The binder covered a surface made mostly of loops on its target, a thioredoxin family protein. This surface included a tryptophan beside the cysteine motif, an acidic loop, and a stretch of backbone available for hydrogen bonding. The binder was a nanobody of 123 residues.

Target sequence: MNVGIVFFGASWCRPCKAAWPLTQRMAEEFGVALDYVDVEYGDNRANDVTAIPTVRAYDEHGDMVAEIRGNVSQGQLDAFFGELS

Starting nanobody: QVQLVESGGGLVQAGGSLRLSCAASESISSFQAVGWFRQAPGPEREFVATIFLRSGSTYYRNSVKGRFTISRDNAKNTVYLQMNNMKPEDTAVYYCAAVRLSRLNPDMFEIYWGQGTQVTVSS

In silico complex, binder last:
């Protein structure tokens, strides 16, 4: 499955700052694209985000196929990326 | 159960003014920040203005600086967007959003969105 990953956060969000490098490492290891989207600066994908940090995977059709909503830990990322293979 | 209700939208002539209100069901001092966003037909939702409620610091999209002012009234649990010298390109549905640290999970912030209020600027 060819997927893109989006990390939703904000510059003042301490949990986001902790989770971002973990997410970057996982995306690099899996060879998938990763975007950072600041929820205060417009991107349509953030329109229905109700928690930060949030991590989503979208397939080549633009459909969301996986999500971590808040509490983005290494364990959560391991499960999230494991479901994408 | 936080609810945000926008009001004050409507039809205005170019060069006119409107003031939007965002009324919260809880004390606004419980939020880290409150902001305004807008979405015109077709284009993506865009940031307009934010106020950080502890510091009082404000931030604006460049295209609205000097025309729009975000403010708050803690006693009324309300954040305002004063929009002056309005232009047709300001036509959009305006949403307020509030963000705060989750009480149950300190590793995330919760975001609450209002339902939106229509603003139309006629030429």
């Amino acid at each position: 499955m060819n997927v893109g990953i989006v990390f939703f956060g904000a510059s003042w969000c301490r949990p986001c700052k902790a989770a971002w490098p973990l997410t970057q490492r996982m995306a690099e290891e899996f060879g998938v694209a990763l975007d950072y989207v600041d929820v205060e600066y417009g991107d349509n994908r953030a329109n229905d985000v109700t928690a930060i940090p949030t991590v989503r995977a979208y397939d080549e059709h633009g459909d969301m196929v996986a999500e971590i909503r808040g509490n983005v830990s290494q364990g959560q990322l391991d499960a999230f990326f494991g479901e994408l293979s | 159960q936080v609810q945000l209700v926008e009001s004050g939208g409507g039809l205005v002539q170019a060069g006119g003014s409107l003031r939007l209100s965002c009324a919260a069901s809880e004390s606004i001092s419980s939020f880290q920040a409150v902001g305004w966003f807008r979405q015109a037909p077709g284009p993506e939702r865009e940031f307009v203005a934010t106020i950080f409620l502890r510091s009082g610091s404000t931030y604006y999209r460049n295209s609205v600086k000097g025309r729009f002012t975000i403010s708050r009234d803690n006693a009324k649990n309300t954040v305002y967007l004063q929009m002056n010298n309005m232009k047709p390109e300001d036509t959009a549905v305006y949403y307020c959003a509030a963000v705060r640290l989750s009480r149950l999970n300190p590793d995330m912030f919760e975001i609450y969105w209002g339902q939106g209020t229509q603003v139309t600027v006629s030429s």

Residues are numbered sequentially along each chain, without an antibody numbering scheme. All structures and outcomes here were predicted by computation, and none was checked by experiment.

In the starting model, binder Q32 (CDR1), F52 (CDR2), V99 and F109 (CDR3) gathered around target W12. The backbones of binder F109 and I111 hydrogen-bonded to those of target I52 and T50, respectively, while framework residues F37 and F47 lay against target E40. Each trial made replacements in the template, meaning the best design so far, and was compared with it.

## Trial 1: M108->V

M108->V, in CDR3, underperformed in silico. Methionine had rested on target A51 and G70, whereas valine touched target G70 and N71, and binder Q32 lost its packing on target W12. A short, branched side chain may have fitted this spot less well than a flexible one. The starting design remained the template.

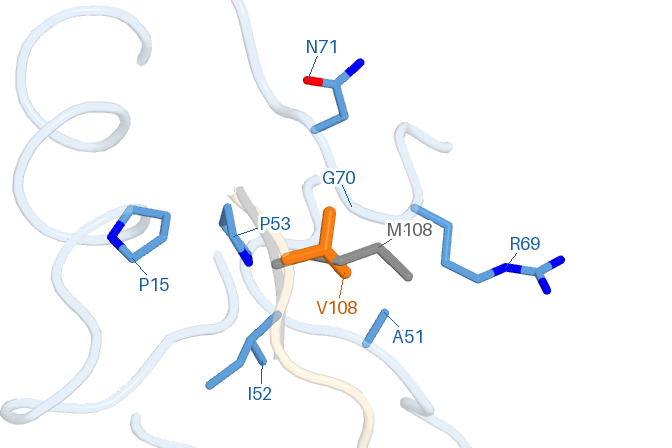
M108->V near target A51, G70 and N71, with the old side chain gray, the new one orange and target residues blue. The close-ups each come from a single predicted structure, whose polar contacts are dashed; a bond that most other predictions lack is treated as absent in the text.

## Trial 2: T50->F

T50->F, in CDR2, was expected to reduce affinity and was dropped. The binder's threonine had only grazed target E40, and with phenylalanine the complex could not be modelled reliably. A large nonpolar ring was plausibly a poor neighbor for the carboxylate.

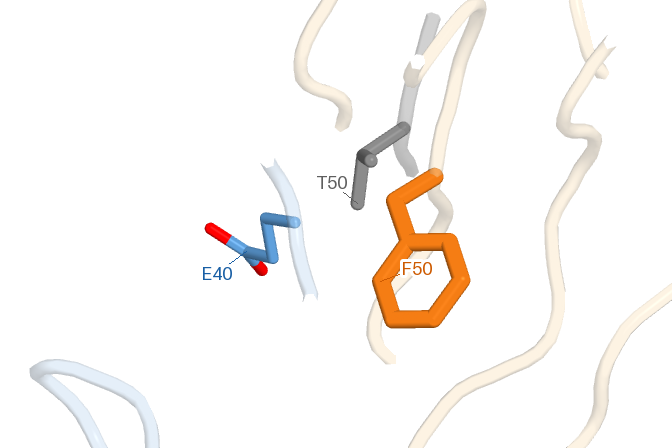
Binder T50->F beside target E40.

## Trial 3: M108->Y and E110->K

Together, the CDR3 replacements M108->Y and E110->K gave a large predicted loss. Binder M108 had packed on target A51 and G70, and E110 had lightly touched target T50 and A51. No trustworthy binding geometry emerged, and the added bulk could not be separated from the charge reversal. Neither replacement was kept.

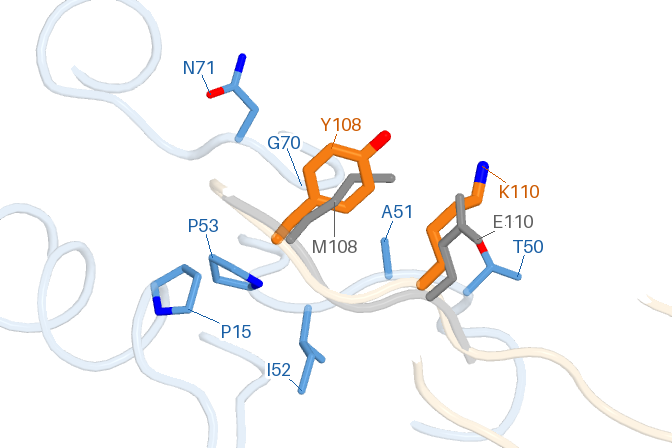
M108->Y and E110->K near target T50, A51 and G70.

## Trial 4: V99->F and F109->Y

The CDR3 pair V99->F and F109->Y outperformed the template in silico and replaced it. Position 99 still packed on target W12, now with an aromatic ring. Tyrosine kept the packing on target W12, C13, P15 and I52, along with the backbone bond. Binder I111 gained target V49 and A51, and binder N105 hydrogen-bonded to target N71, although Q32 slipped off the tryptophan. This trial alone could not apportion the credit.

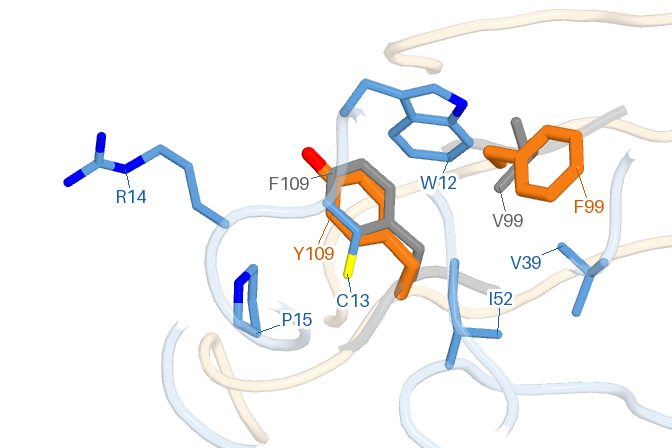
V99->F and F109->Y among target W12, C13, P15 and I52.

## Trial 5: F52->I and Y109->F

Combining F52->I in CDR2 with Y109->F in CDR3 was expected to make a weaker binder, so the template stood. Both positions kept their partners, including target W12, but binder N105 lost its bond to target N71. Either the missing ring at 52 or the missing hydroxyl at 109 could have been responsible.

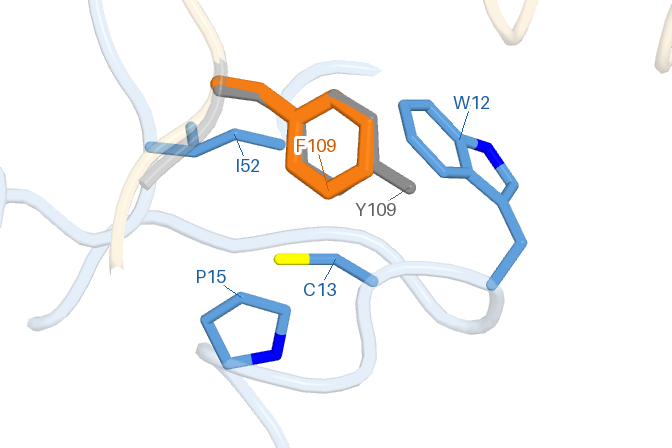
Y109->F beside target W12, C13, P15 and I52.

## Trial 6: Y109->F

Y109->F alone left predicted affinity about the same, and tyrosine was retained. The ring's contacts persisted, binder F99 gained target V39, and the N105 bond again disappeared. The hydroxyl and that bond therefore seemed dispensable, pointing to F52->I as the cost in trial 5 and V99->F as the benefit in trial 4.

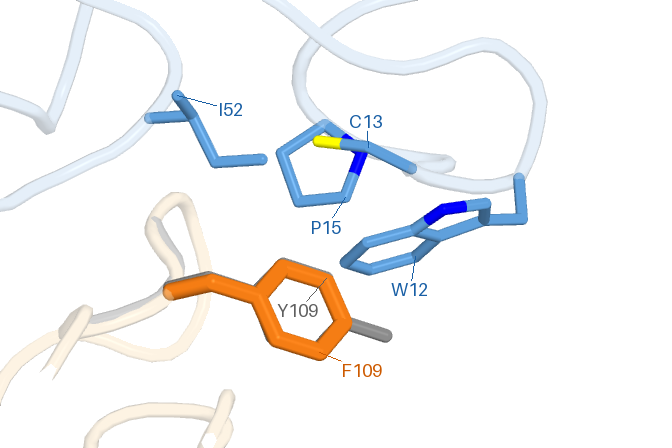
Y109->F with target W12, C13, P15 and I52.

## Trial 7: D107->R

D107->R, in CDR3, performed much like the template in silico and was not adopted. Aspartate had brushed target P15, P53 and N71, while arginine made a backbone hydrogen bond to target N71. Binder P43 also met target N44. Tolerance of a charge reversal suggested that this side chain contributed little.

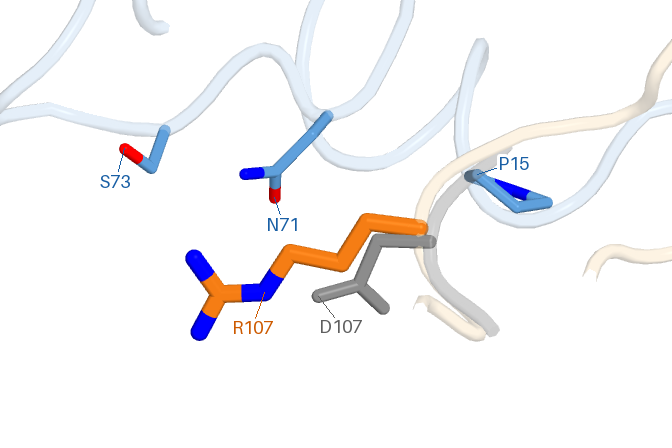
D107->R near target P15, N71 and S73.

## Trial 8: M108->R

A predicted loss followed M108->R, and methionine stayed. Arginine preserved the packing on target G70 and hydrogen-bonded to the backbone of target R69, but it also placed a positive charge near that residue's own. Repulsion may have outweighed the new bond.

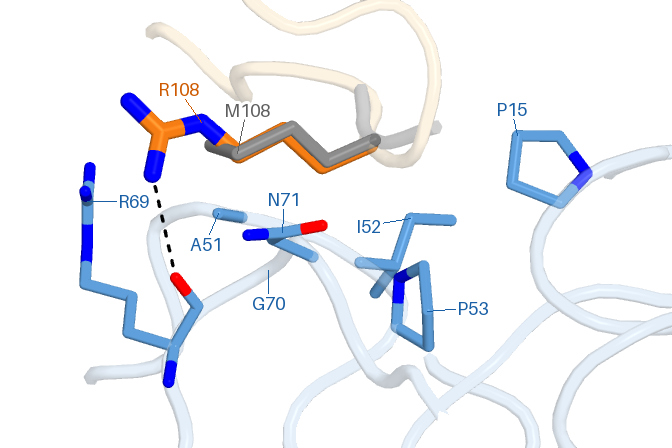
M108->R near target R69, G70 and N71.

## Trial 9: Y109->W

Y109->W underperformed in silico and was set aside. Tryptophan kept all of tyrosine's partners, and binder M108 gained target A51. However, binder E110 lost its salt bridge to target R69, and I111 lost target V49 and A51. The larger ring probably disturbed the adjoining part of CDR3.

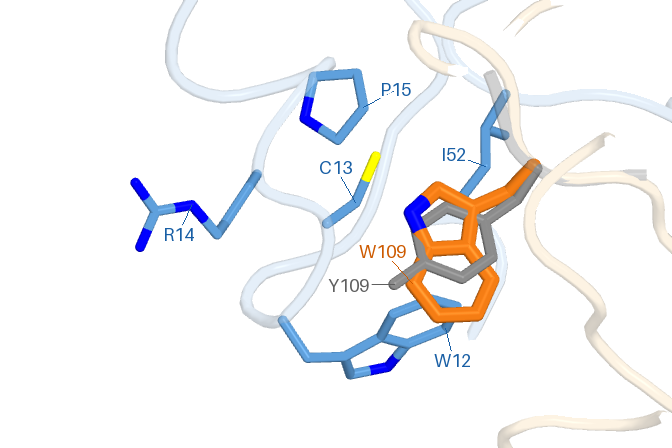
Y109->W beside target W12, C13, P15 and I52.

## Trial 10: F52->L

F52->L was expected to reduce affinity, leaving the template unchanged. Leucine still touched target W12, and binder A33 now did too. With isoleucine also apparently unfavorable, the likely lesson was that the target's indole ring preferred a broad aromatic partner here to an aliphatic one.

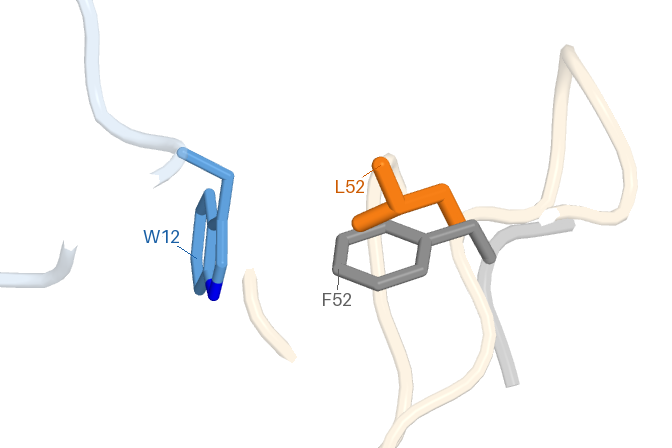
Binder F52->L against target W12.

## Trial 11: Y109->T

With Y109->T, the design was expected to be a weaker binder and was discarded. Threonine held target W12 and I52 and kept the backbone bond, but no longer reached target C13 or P15. The salt bridge from binder E110 also vanished. Covering this patch seemed to require a ring the size of tyrosine's or phenylalanine's.

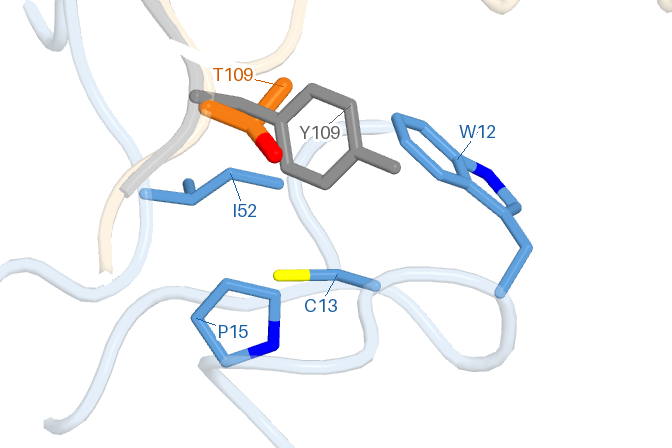
Y109->T with target W12, C13, P15 and I52.

## Trial 12: T50->L and Y109->G

T50->L with Y109->G underperformed by a wide margin in silico, and neither was carried forward. In the template, binder T50 hydrogen-bonded to target E40 and Y109 spanned target W12, C13, P15 and I52. The variant lacked both the hydroxyl at 50 and the ring at 109, and it could not be placed with confidence. Each replacement's share was unknown.

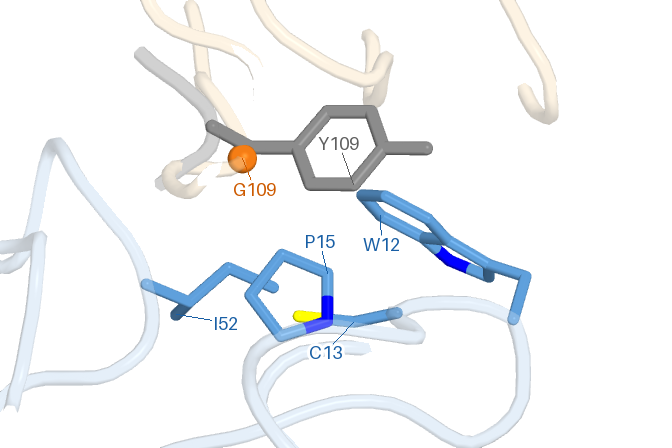
Y109->G near target W12, C13, P15 and I52.

## Trial 13: I111->V

Shortening a CDR3 side chain by I111->V brought a predicted loss, so isoleucine stayed. Valine kept the backbone bond to target T50 and the packing on target T50 and A51, but exchanged target V49 for I52. Isoleucine's extra carbon may have filled this site more completely.

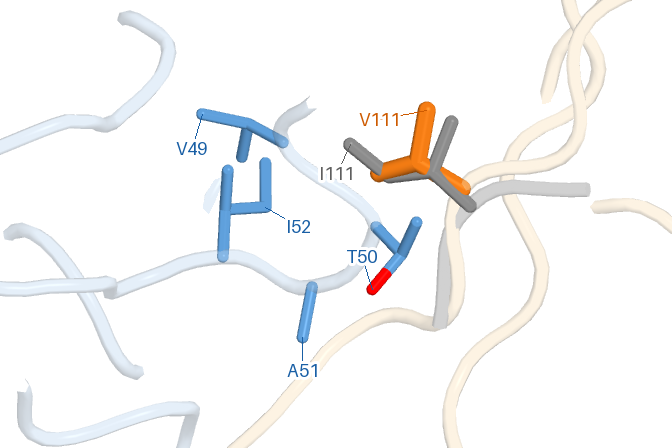
I111->V along target V49, T50, A51 and I52.

## Trial 14: F99->W

F99->W was expected to reduce affinity sharply and was rejected. The new ring touched target E40 as well as W12, and binder F47 gained target Y41. Meanwhile, binder E110 lost its salt bridge and I111 lost target V49. Phenylalanine had apparently improved on valine, but tryptophan probably overfilled the space.

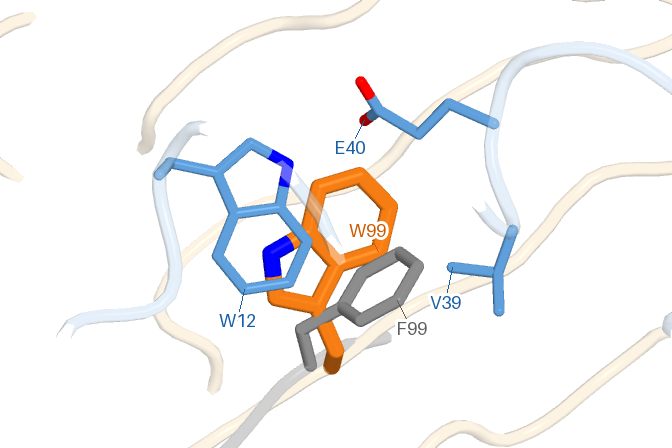
F99->W among target W12, V39 and E40.

## Trial 15: A33->P

A33->P, in CDR1, produced a predicted gain and became part of the template. Alanine had made no consistent target contact, whereas proline packed on target W12. Binder F99 also reached target V39, while the N105 bond was lost. Proline's nonpolar ring plausibly complemented the indole face.

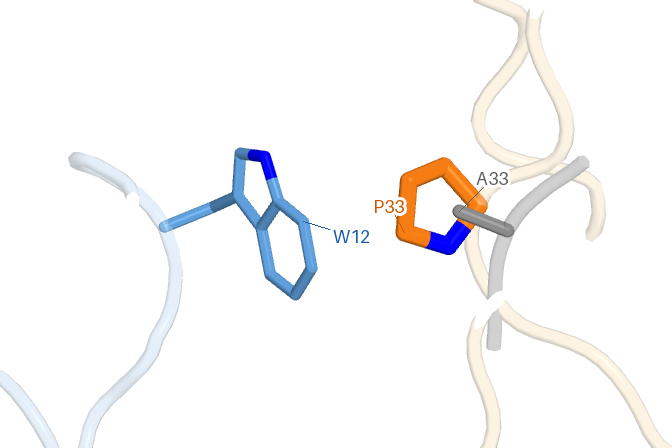
A33->P beside target W12.

## Trial 16: M108->L

M108->L underperformed the new template in silico and was not kept. Leucine packed on target G70 as methionine had, but framework residue W113 lost its hydrogen bond to the backbone of target V49. The local contacts did not explain the loss, although valine and arginine had likewise suggested a preference for a neutral, unbranched chain.

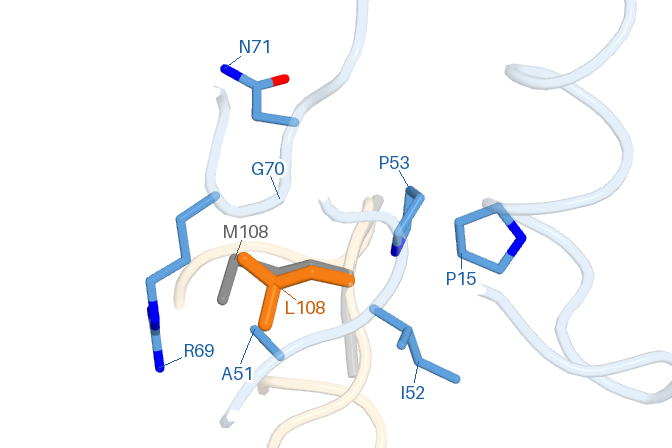
M108->L near target A51, G70 and N71.

## Trial 17: P33->M

P33->M made no appreciable difference to predicted affinity, and proline remained. Methionine packed on target W12 just as proline had. Nonpolar contact, more than proline's rigidity, therefore seemed to be what this position supplied.

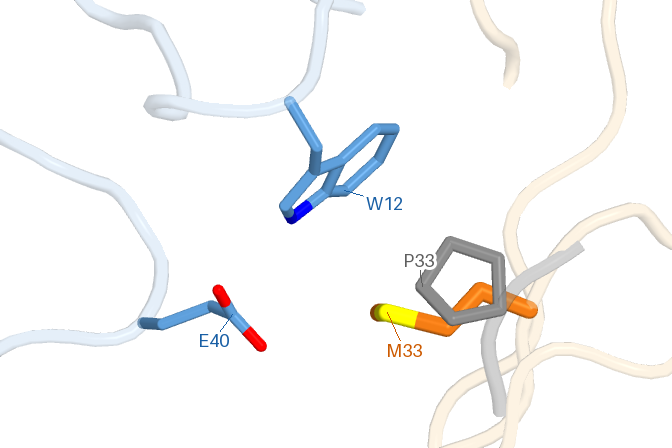
P33->M with target W12 and E40.

## Trial 18: Q32->K

Q32->K, in CDR1, was expected to enhance affinity and entered the template. Glutamine had only skimmed target W12, but lysine packed against it. Lysine's long hydrocarbon chain can lie along an indole, and its charge can interact favorably with the ring, though only packing was evident in the model.

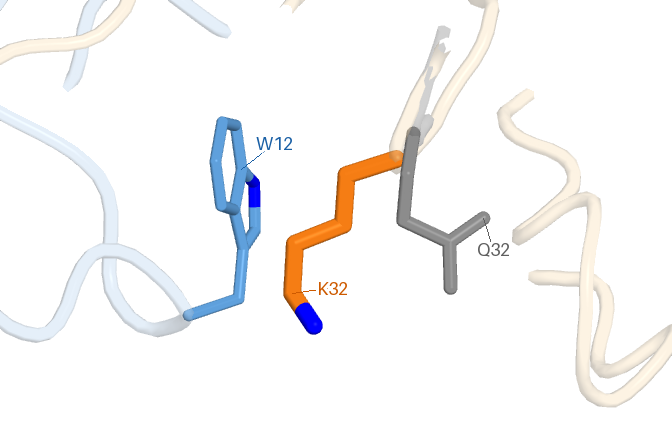
Q32->K against target W12.

## Trial 19: P33->L and F99->L

P33->L and F99->L together caused a large predicted loss, and the template was kept. Both leucines touched target W12, but position 99 lost target V39 and I52. Binder T50 lost its bond to target E40, Y109 lost target P15, and new framework bonds to target N44 and N47 did not compensate. The missing ring at 99 was a plausible cause, but neither replacement was tried alone.

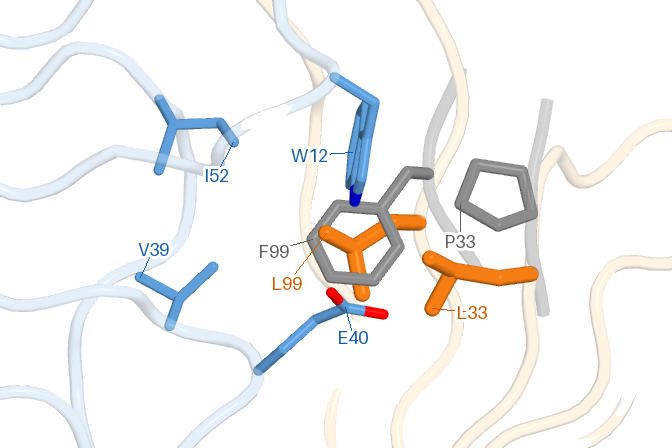
P33->L and F99->L near target W12, V39, E40 and I52.

## What the target wanted from a binder

The best design came from trial 18 and carried Q32->K, A33->P, V99->F and F109->Y. It far outperformed the starting nanobody in silico, and its interface was predicted with confidence.

Final nanobody: QVQLVESGGGLVQAGGSLRLSCAASESISSFKPVGWFRQAPGPEREFVATIFLRSGSTYYRNSVKGRFTISRDNAKNTVYLQMNNMKPEDTAVYYCAAFRLSRLNPDMYEIYWGQGTQVTVSS

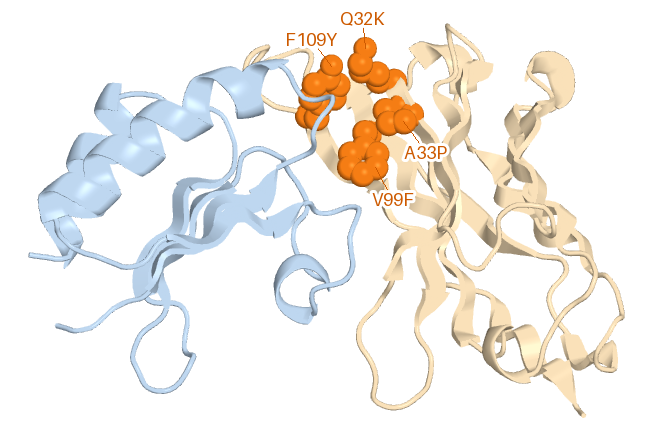
The final complex, with the target pale blue, the binder pale orange and side chains differing from the start shown as orange spheres.

Above all, the predictions favored surrounding target W12. Lysine suited binder position 32, proline or methionine suited 33, and phenylalanine suited 52 and 99. Position 109 needed tyrosine or phenylalanine, whose rings also covered target C13, P15 and I52.

Along CDR3, the models favored keeping the backbone bonds to target T50 and I52, with methionine at binder position 108, isoleucine at 111, and E110 paired with target R69. At the acidic loop, they favored the small, polar binder T50 against target E40, alongside framework residues F37 and F47. Binder position 107 accepted either charge.

The predictions disfavored tryptophan at binder positions 99 and 109, aliphatic side chains in place of F52, smaller ones at 109 and 111, bulk at 50, and branching or positive charge at 108.